A binder to the MRH domain of human glucosidase 2 subunit beta faces a chemically mixed surface, where aromatic rings and prolines lie among charged side chains and exposed backbone. Covering nonpolar groups is generally favorable, but any polar group stripped of water needs a new partner, and one fold must meet both demands.

Target sequence: SQCYELTTNEYVYRLCPFKLVSQKPKLGGSPTSLGTWGSWIGPDHDKFSAMKYEQGTGCWQGPNRSTTVRLLCGKETMVTSTTEPSRCEYLMELMTPAACPE

Starting sequence of the 93-residue helical minibinder: SPEEIESLSDEEFERAVARQVERFSRFLKAARRRGRAERATIFLAGFETLEEILEARRSGTSPGGYSEAQVRRAVRELAEMMANKAAVRAILR

Co-folded model of the target and the binder:
Amino acid sequence: SQCYELTTNEYVYRLCPFKLVSQKPKLGGSPTSLGTWGSWIGPDHDKFSAMKYEQGTGCWQGPNRSTTVRLLCGKETMVTSTTEPSRCEYLMELMTPAACPE
Amino acid sequence: SPEEIESLSDEEFERAVARQVERFSRFLKAARRRGRAERATIFLAGFETLEEILEARRSGTSPGGYSEAQVRRAVRELAEMMANKAAVRAILR
């Protein structure tokens, strides 16, 4: 039940693994769903390196919101980056010891 | 097998979820004994999700906004993660 947050200038982004990705305006307001847990989508040799969260809140002139979460090796579990490379399609990076080799 | 989970009857599915809860639980206990709890953080999140799904099935409720198809896919995806022996062993090293 632990969730991980990243605060930016405008939003607080929240990842609750295997549940939900959301954003909430930093200055207040209701959270918006950026997707609910869908599946592992990493490449065949490293399938568990990326998660897909999908079917989030509808988007004006865009697809319903979705998020890809890339898992990267790190000393602790934390969200280190969230970007929106295409309209309403988000890319989040999660550092975690679980992603470390060996 | 994980692929079979999505097509099980309701009763068989509940038993499959319970088996996965037990499997994740044993893995997490082993990770704790080996001092690898931090490396197993994602597996802990998976375990908690499976517990919520099992509780919802047993109480006749639907877990937080998911359709039946989404619930079954979620369990299959978690079962596939646990079935990957190379990944599981890497966590415990």

All structures and effects came from comparing computer predictions of the complexes, not from measurements. Every mutation was made in the binder, on the best design so far, and judged against that design.

## Variant 1: Gly46→Trp

Gly46, in the binder's third helix, only grazed target Phe18. With tryptophan there, predicted affinity increased, and this became the best design so far. The indole lay against target Phe18, Trp40 and Phe48, while binder Ile42 and Phe43 also gained contacts. Filling the space beside these aromatic rings probably outweighed the losses elsewhere, including a hydrogen bond from binder Tyr66.

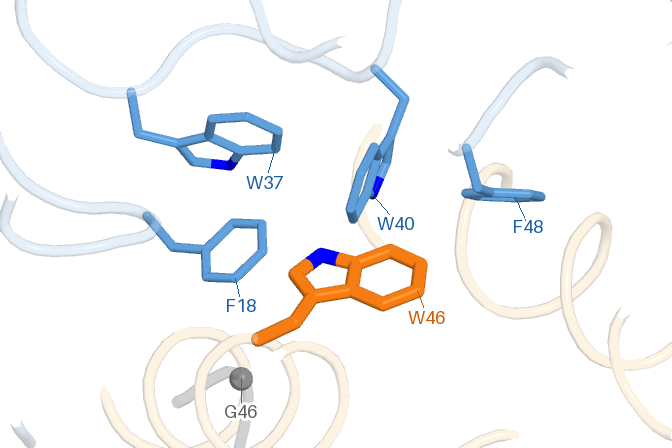
Gly46→Trp near target Phe18, Trp37, Trp40 and Phe48, with the old side chain gray, the new one orange and target residues blue. Here and below, any dashes link polar atoms that lie close in one sampled model; some don't hold up in repeat predictions, and the text doesn't count them.

## Variant 2: Leu78→Ile

Leu78, in the fourth helix, had no consistent contact with the target. The isoleucine variant underperformed badly in silico and was dropped. Ile78 found no partner either, and binder Phe43 lost contact with target Trp40. Branching nearer the backbone may have disturbed packing within this particular binder, but the contacts did not explain so large an effect.

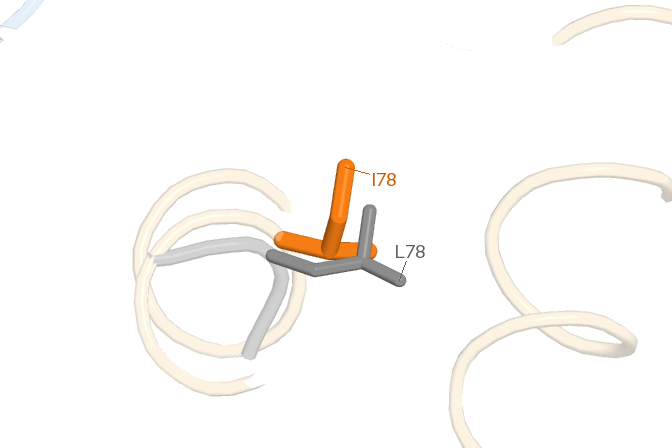
Leu78→Ile, with no target residue near enough to draw.

## Variant 3: Ile42→Leu

Ile42, in the third helix, rested against target Phe18, Leu94, Thr96 and Ala98. Predicted affinity decreased sharply with leucine, so isoleucine stayed. Leu42 kept only Phe18 and Ala98 of those partners, and the binder shifted on the target. With Trp46 a helical turn away, the differently shaped isomer may have been hard to accommodate.

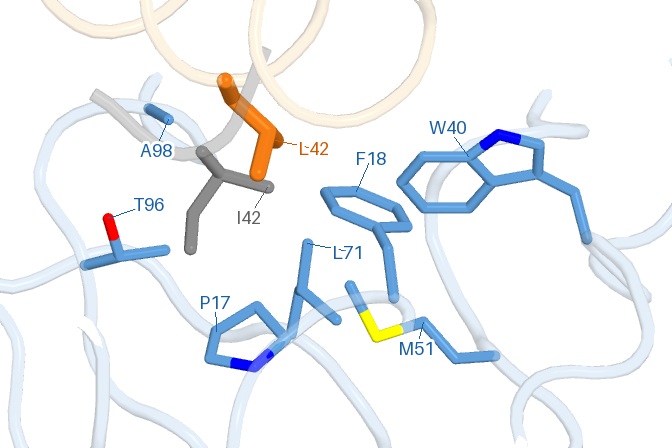
Ile42→Leu among target residues including Phe18, Thr96 and Ala98.

## Variant 4: Thr49→Val

Thr49, farther along the third helix, touched target Phe18. The valine variant was expected to be a weaker binder and was set aside. Val49 contacted both Phe18 and Lys19 of the target. Since valine resembles threonine with a methyl in place of the hydroxyl, the result suggested that the hydroxyl was useful.

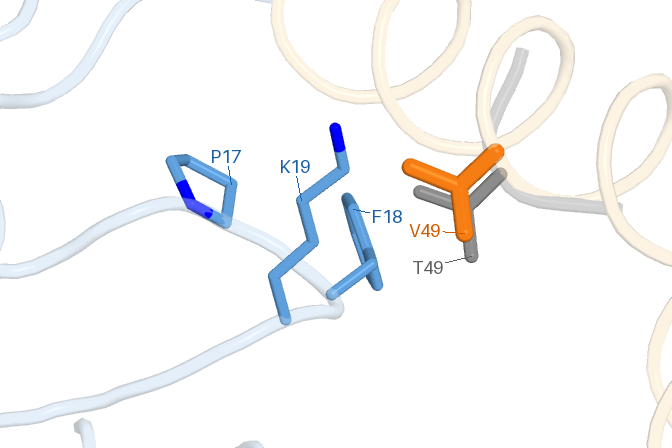
Thr49→Val beside target Pro17, Phe18 and Lys19.

## Variant 5: Thr49→Glu

The same threonine, next to target Phe18, was replaced with glutamate. Predicted affinity decreased, and Thr49 was retained. Glu49 preserved the ring contact and formed a salt bridge with target Lys19. That pairing perhaps failed to repay the cost of partly burying a charge, particularly as binder Glu52 already offered the lysine a partner.

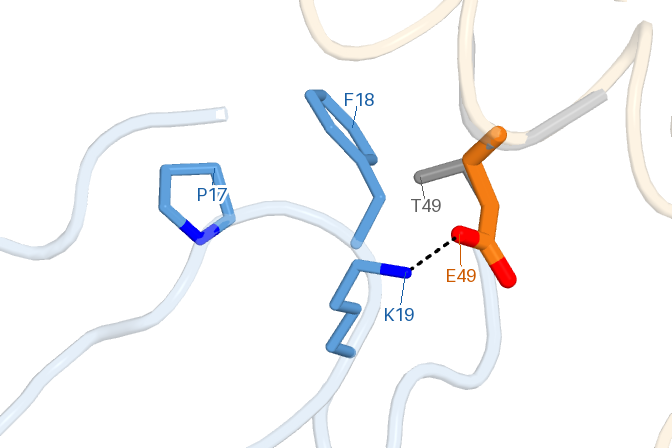
Thr49→Glu beside target Pro17, Phe18 and Lys19.

## Variant 6: Trp46→Met

Trp46 spanned target Phe18, Trp40 and Phe48. Substituting methionine gave what was expected to be a much weaker binder, and it was discarded. Met46 reached only Phe18 in that cluster. A slender, flexible chain apparently could not stand in for the broad face of an indole.

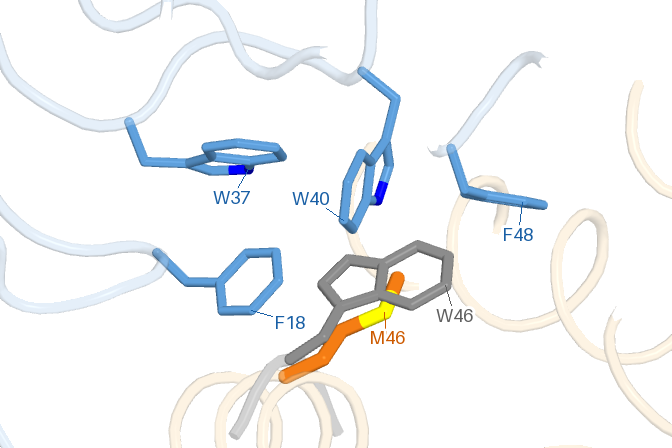
Trp46→Met with target Phe18, Trp37, Trp40 and Phe48.

## Variant 7: Ala90→His

Ala90, in the fifth helix, brushed target Cys100, Pro101 and Glu102. Histidine left predicted affinity essentially unchanged and was not adopted. His90 lay against target Cys100 and hydrogen-bonded to the backbone there and at Pro97. At the rim of an interface, such bonds may merely replace those made with water.

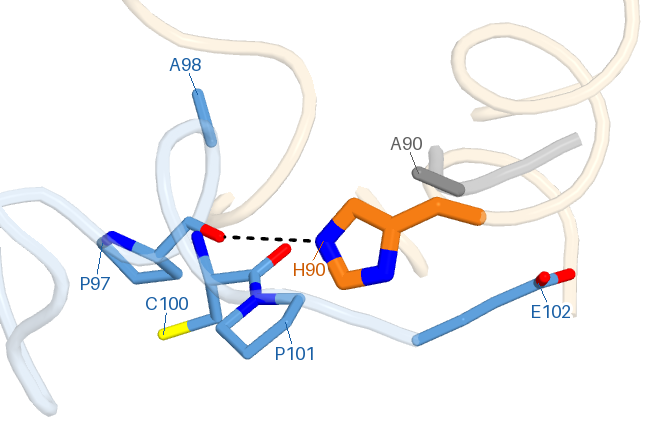
Ala90→His near target Pro97, Ala98, Cys100, Pro101 and Glu102.

## Variant 8: Trp46→Tyr

Tyrosine replaced the tryptophan that contacted target Phe18, Trp40 and Phe48. This variant underperformed by a wide margin in silico, leaving Trp46 in place. Tyr46 met target Phe18 and Trp40 but missed Phe48, and the binder changed position. Aromatic character alone seemed insufficient, with the size and shape of the ring probably mattering too.

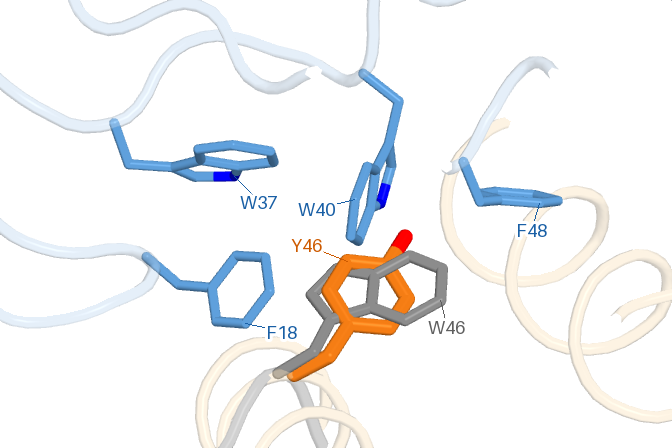
Trp46→Tyr with target Phe18, Trp37, Trp40 and Phe48.

## Variant 9: Ala45→Glu + Trp46→Lys + Glu52→Gln

Ala45 touched target Phe18, Trp46 covered the aromatic cluster, and Glu52 paired with target Lys19. When all three were mutated, predicted affinity decreased steeply, and the set was rejected. The binder could not be placed reliably, so no new contacts could be read. Charges facing nonpolar surface and the removal of a salt bridge were both plausible causes.

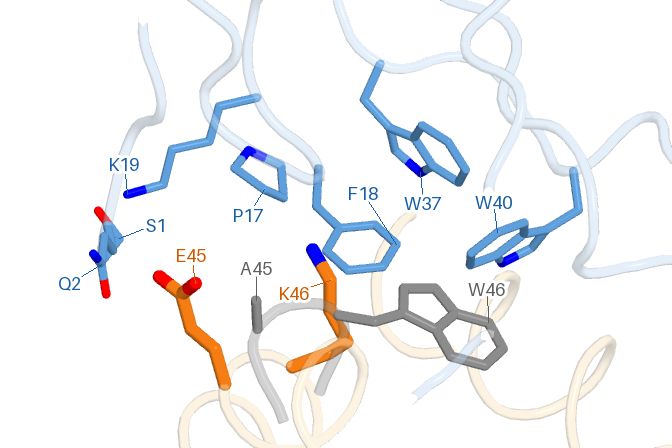
Ala45→Glu + Trp46→Lys with target residues including Pro17, Phe18, Lys19 and Trp40.

## Variant 10: Ile42→Leu + Leu78→Ile + Lys85→Ser

Ile42 contacted target Phe18, Leu94, Thr96 and Ala98, whereas binder Leu78 and the loop residue Lys85 had no lasting target partners. The triple mutant was expected to be a weaker binder and was not kept. Leu42 traded target Leu94 and Thr96 for Pro17, Met51 and Leu71, Ile78 remained unengaged, and Ser85 just reached target Phe48. Binder Trp46 lost its contact with Phe48, hinting that the combination suited the indole poorly.

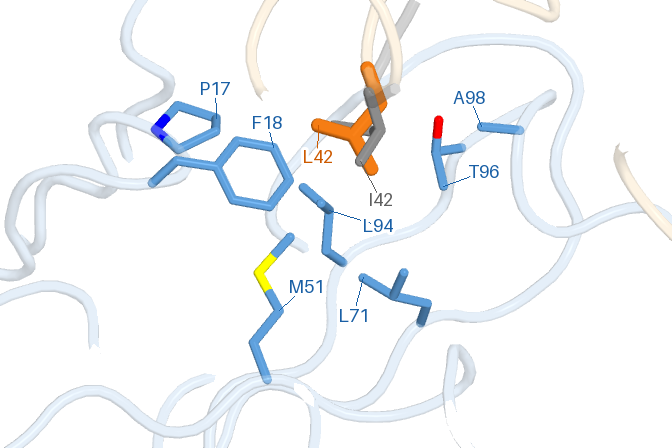
Ile42→Leu among target residues including Pro17, Phe18, Met51, Leu71 and Ala98.

## Variant 11: Ile42→Leu + Trp46→Gly + Lys85→Ser

Here Ile42, with its contacts from target Phe18 to Ala98, and the unengaged binder Lys85 were mutated along with Trp46, which covered the aromatic cluster. The variant slightly outperformed the best design so far in silico and took its place.

Leu42 lay against target Pro17, Phe18 and Ala98, Ser85 met target Phe48, and Gly46 made little contact. Binder Arg39 and Tyr66 regained hydrogen bonds to the target backbone. Removing the indole may have let the binder settle differently, although no single mutation could be credited.

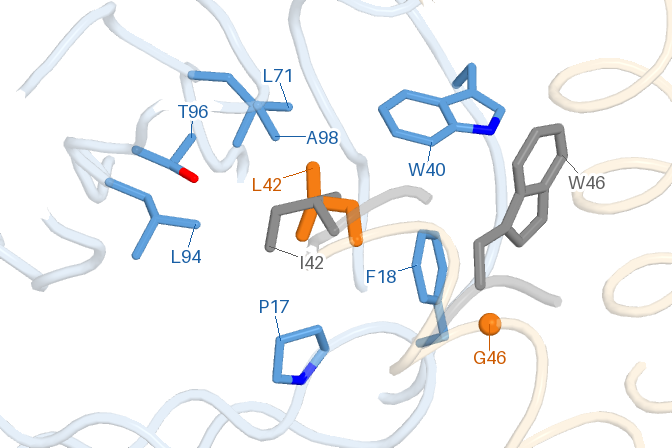
Ile42→Leu + Trp46→Gly with target residues including Pro17, Phe18, Trp40 and Ala98.

## Variant 12: Arg39→Asn + Met81→Leu + Ala90→Thr

Arg39, in the third helix, hydrogen-bonded to the backbone of target Cys100. Binder Met81, in the fourth, touched target Phe18, Trp40 and Phe48, and binder Ala90 touched target Glu102. Predicted affinity held about level, and the mutations were not carried forward. Asn39 bonded to the backbone of target Pro97 instead, Leu81 lost target Phe18, and Thr90 kept alanine's contact. One backbone hydrogen bond may have substituted for another.

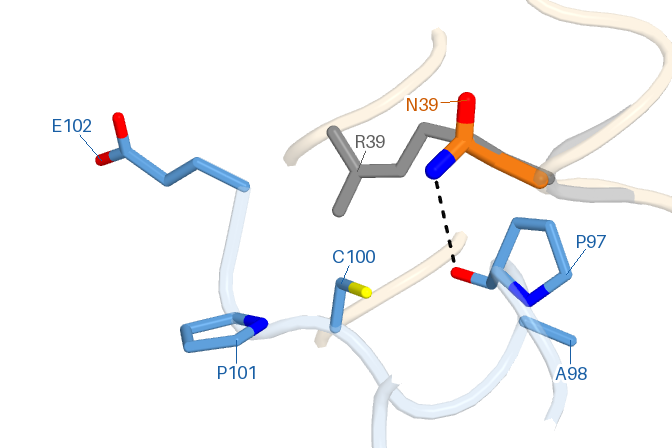
Arg39→Asn near target Pro97, Ala98, Cys100, Pro101 and Glu102.

## Variant 13: Glu48→Gln + Gln70→Glu + Met81→Leu

Glu48, in the third helix, touched target Ser1; in the fourth, Gln70 hydrogen-bonded to target Gln55 and Met81 lay on the aromatic cluster. The variant performed comparably in silico and was passed over. Gln48 retained its contact, Glu70 lost the hydrogen bond, and Leu81 again missed target Phe18. Either these losses were cheap, or gains such as a salt bridge from binder Arg39 to target Glu102 offset them.

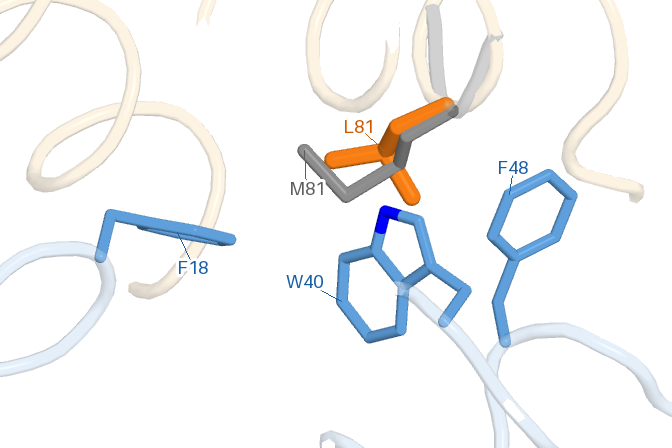
Met81→Leu with target Phe18, Trp40 and Phe48.

## Variant 14: Arg93→His

Arg93, the binder's last residue, formed a salt bridge with target Glu102. Histidine made no appreciable difference to predicted affinity, so arginine remained. His93 had no persistent target contact. An ion pair between chain ends, likely mobile and well hydrated, probably contributed little.

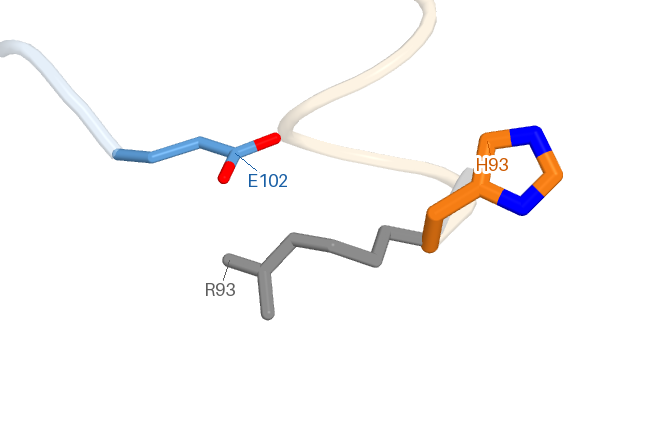
Arg93→His with target Glu102.

## Variant 15: Leu78→Ile

In the best design so far, Leu78 now touched target Phe18. Isoleucine increased predicted affinity and was carried forward. Ile78 contacted target Trp37 as well as Phe18. Hydrogen bonds also appeared between the binder's Ala74 backbone and target Trp37, and between binder Thr49 and the target's Phe18 backbone.

The same mutation had been very costly in variant 2, so its value depended on its surroundings. Indeed, this sequence differed from the unsuccessful variant 10 only in having Gly46 instead of Trp46. The indole had perhaps kept Ile78 from reaching the target.

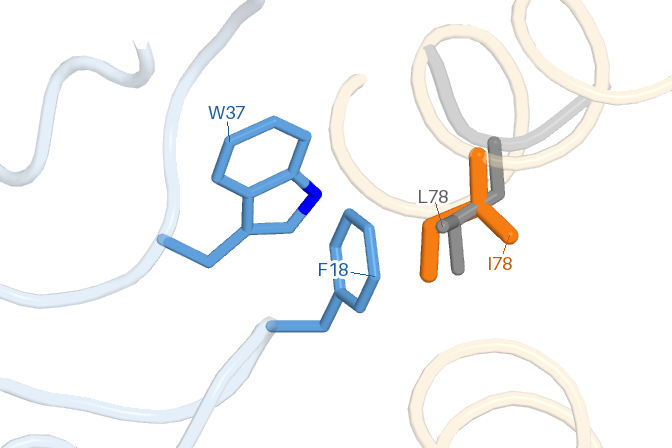
Leu78→Ile with target Phe18 and Trp37.

## Variant 16: Glu48→Gln + Asn84→Ser + Ser85→Lys

Glu48 touched target Ser1, while binder Asn84, in the fourth helix, and neighboring Ser85 both met target Phe48. The variant was expected to bind about equally well and was not adopted. Gln48 and Ser84 preserved their contacts, but Lys85 did not, and binder Arg39 gained contacts near the target's C terminus. These positions seemed tolerant, though opposing effects could have cancelled.

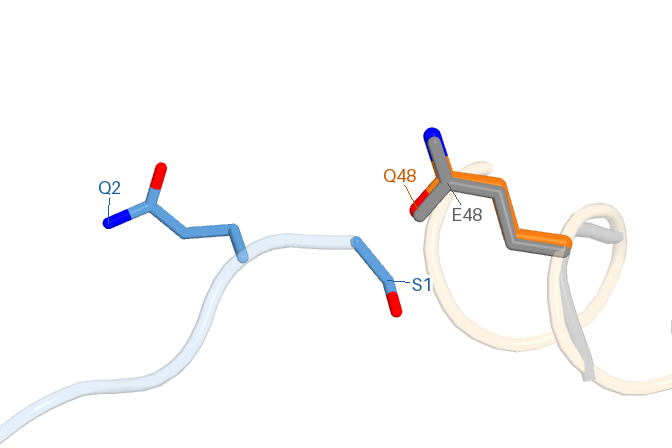
Glu48→Gln beside target Ser1 and Gln2.

## Variant 17: Glu38→Phe

Glu38, in the third helix, lay just within reach of target Lys75, Pro97 and Ala98. Phenylalanine caused a large decrease in predicted affinity and was rejected. The ring settled on target Pro97, but binder Thr49, Gln70 and Ala74 lost their hydrogen bonds to the target. Accommodating a bulky group at the edge may have disturbed the fit elsewhere.

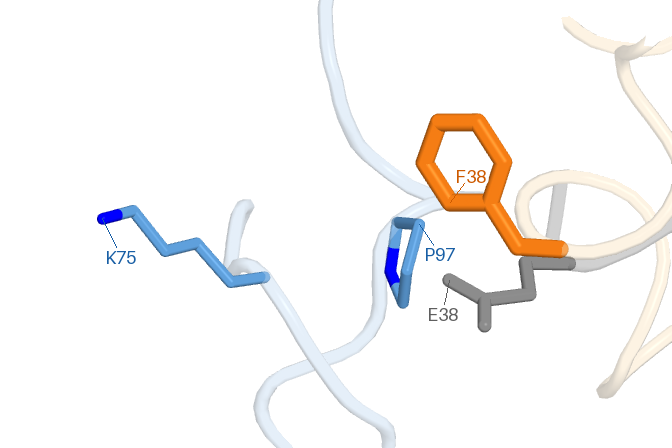
Glu38→Phe near target Lys75 and Pro97.

## What the predictions favored

The best design overall was variant 15, expected to be a far stronger binder than the start and modelled with a confident interface. Its net mutations were Ile42→Leu + Leu78→Ile + Lys85→Ser.

Final sequence: SPEEIESLSDEEFERAVARQVERFSRFLKAARRRGRAERATLFLAGFETLEEILEARRSGTSPGGYSEAQVRRAVREIAEMMANSAAVRAILR

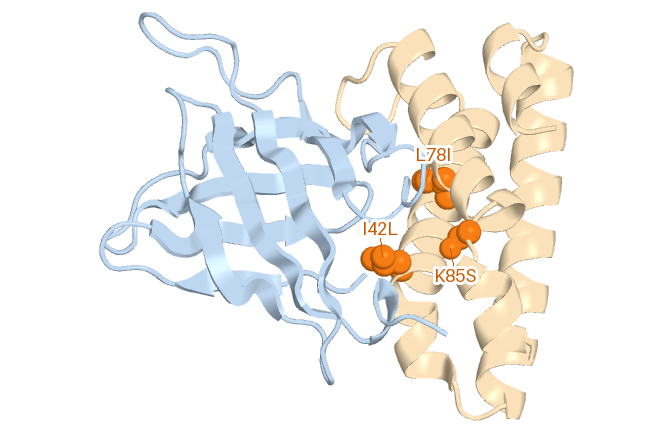
The final complex, with the target pale blue, the binder pale orange and side chains that differ from the start as orange spheres.

The predictions favored close nonpolar packing against target Phe18, Trp37, Trp40 and Phe48, supplied by binder Ala45, Ile78 and Met81. Binder positions 42, 46 and 78 were best chosen together: Trp46 worked with Ile42 and Leu78, but Gly46 with Leu42 and Ile78, in a design also carrying Ser85, did better.

Around this core, binder position 49 favored threonine's small, hydroxyl-bearing side chain. Binder Glu52 and Glu80 paired with target Lys19 and Lys47, and binder Arg39 and Glu77 hydrogen-bonded to the target backbone, although none of these was tested alone. Binder positions 90 and 93 tolerated the changes tried.

The predictions argued against methionine or tyrosine as substitutes for Trp46, valine or glutamate at 49, phenylalanine at 38 and, less certainly, charges at 45 and 46. Above all, they favored side chains that fitted their neighbors, since an added contact did not by itself ensure higher predicted affinity.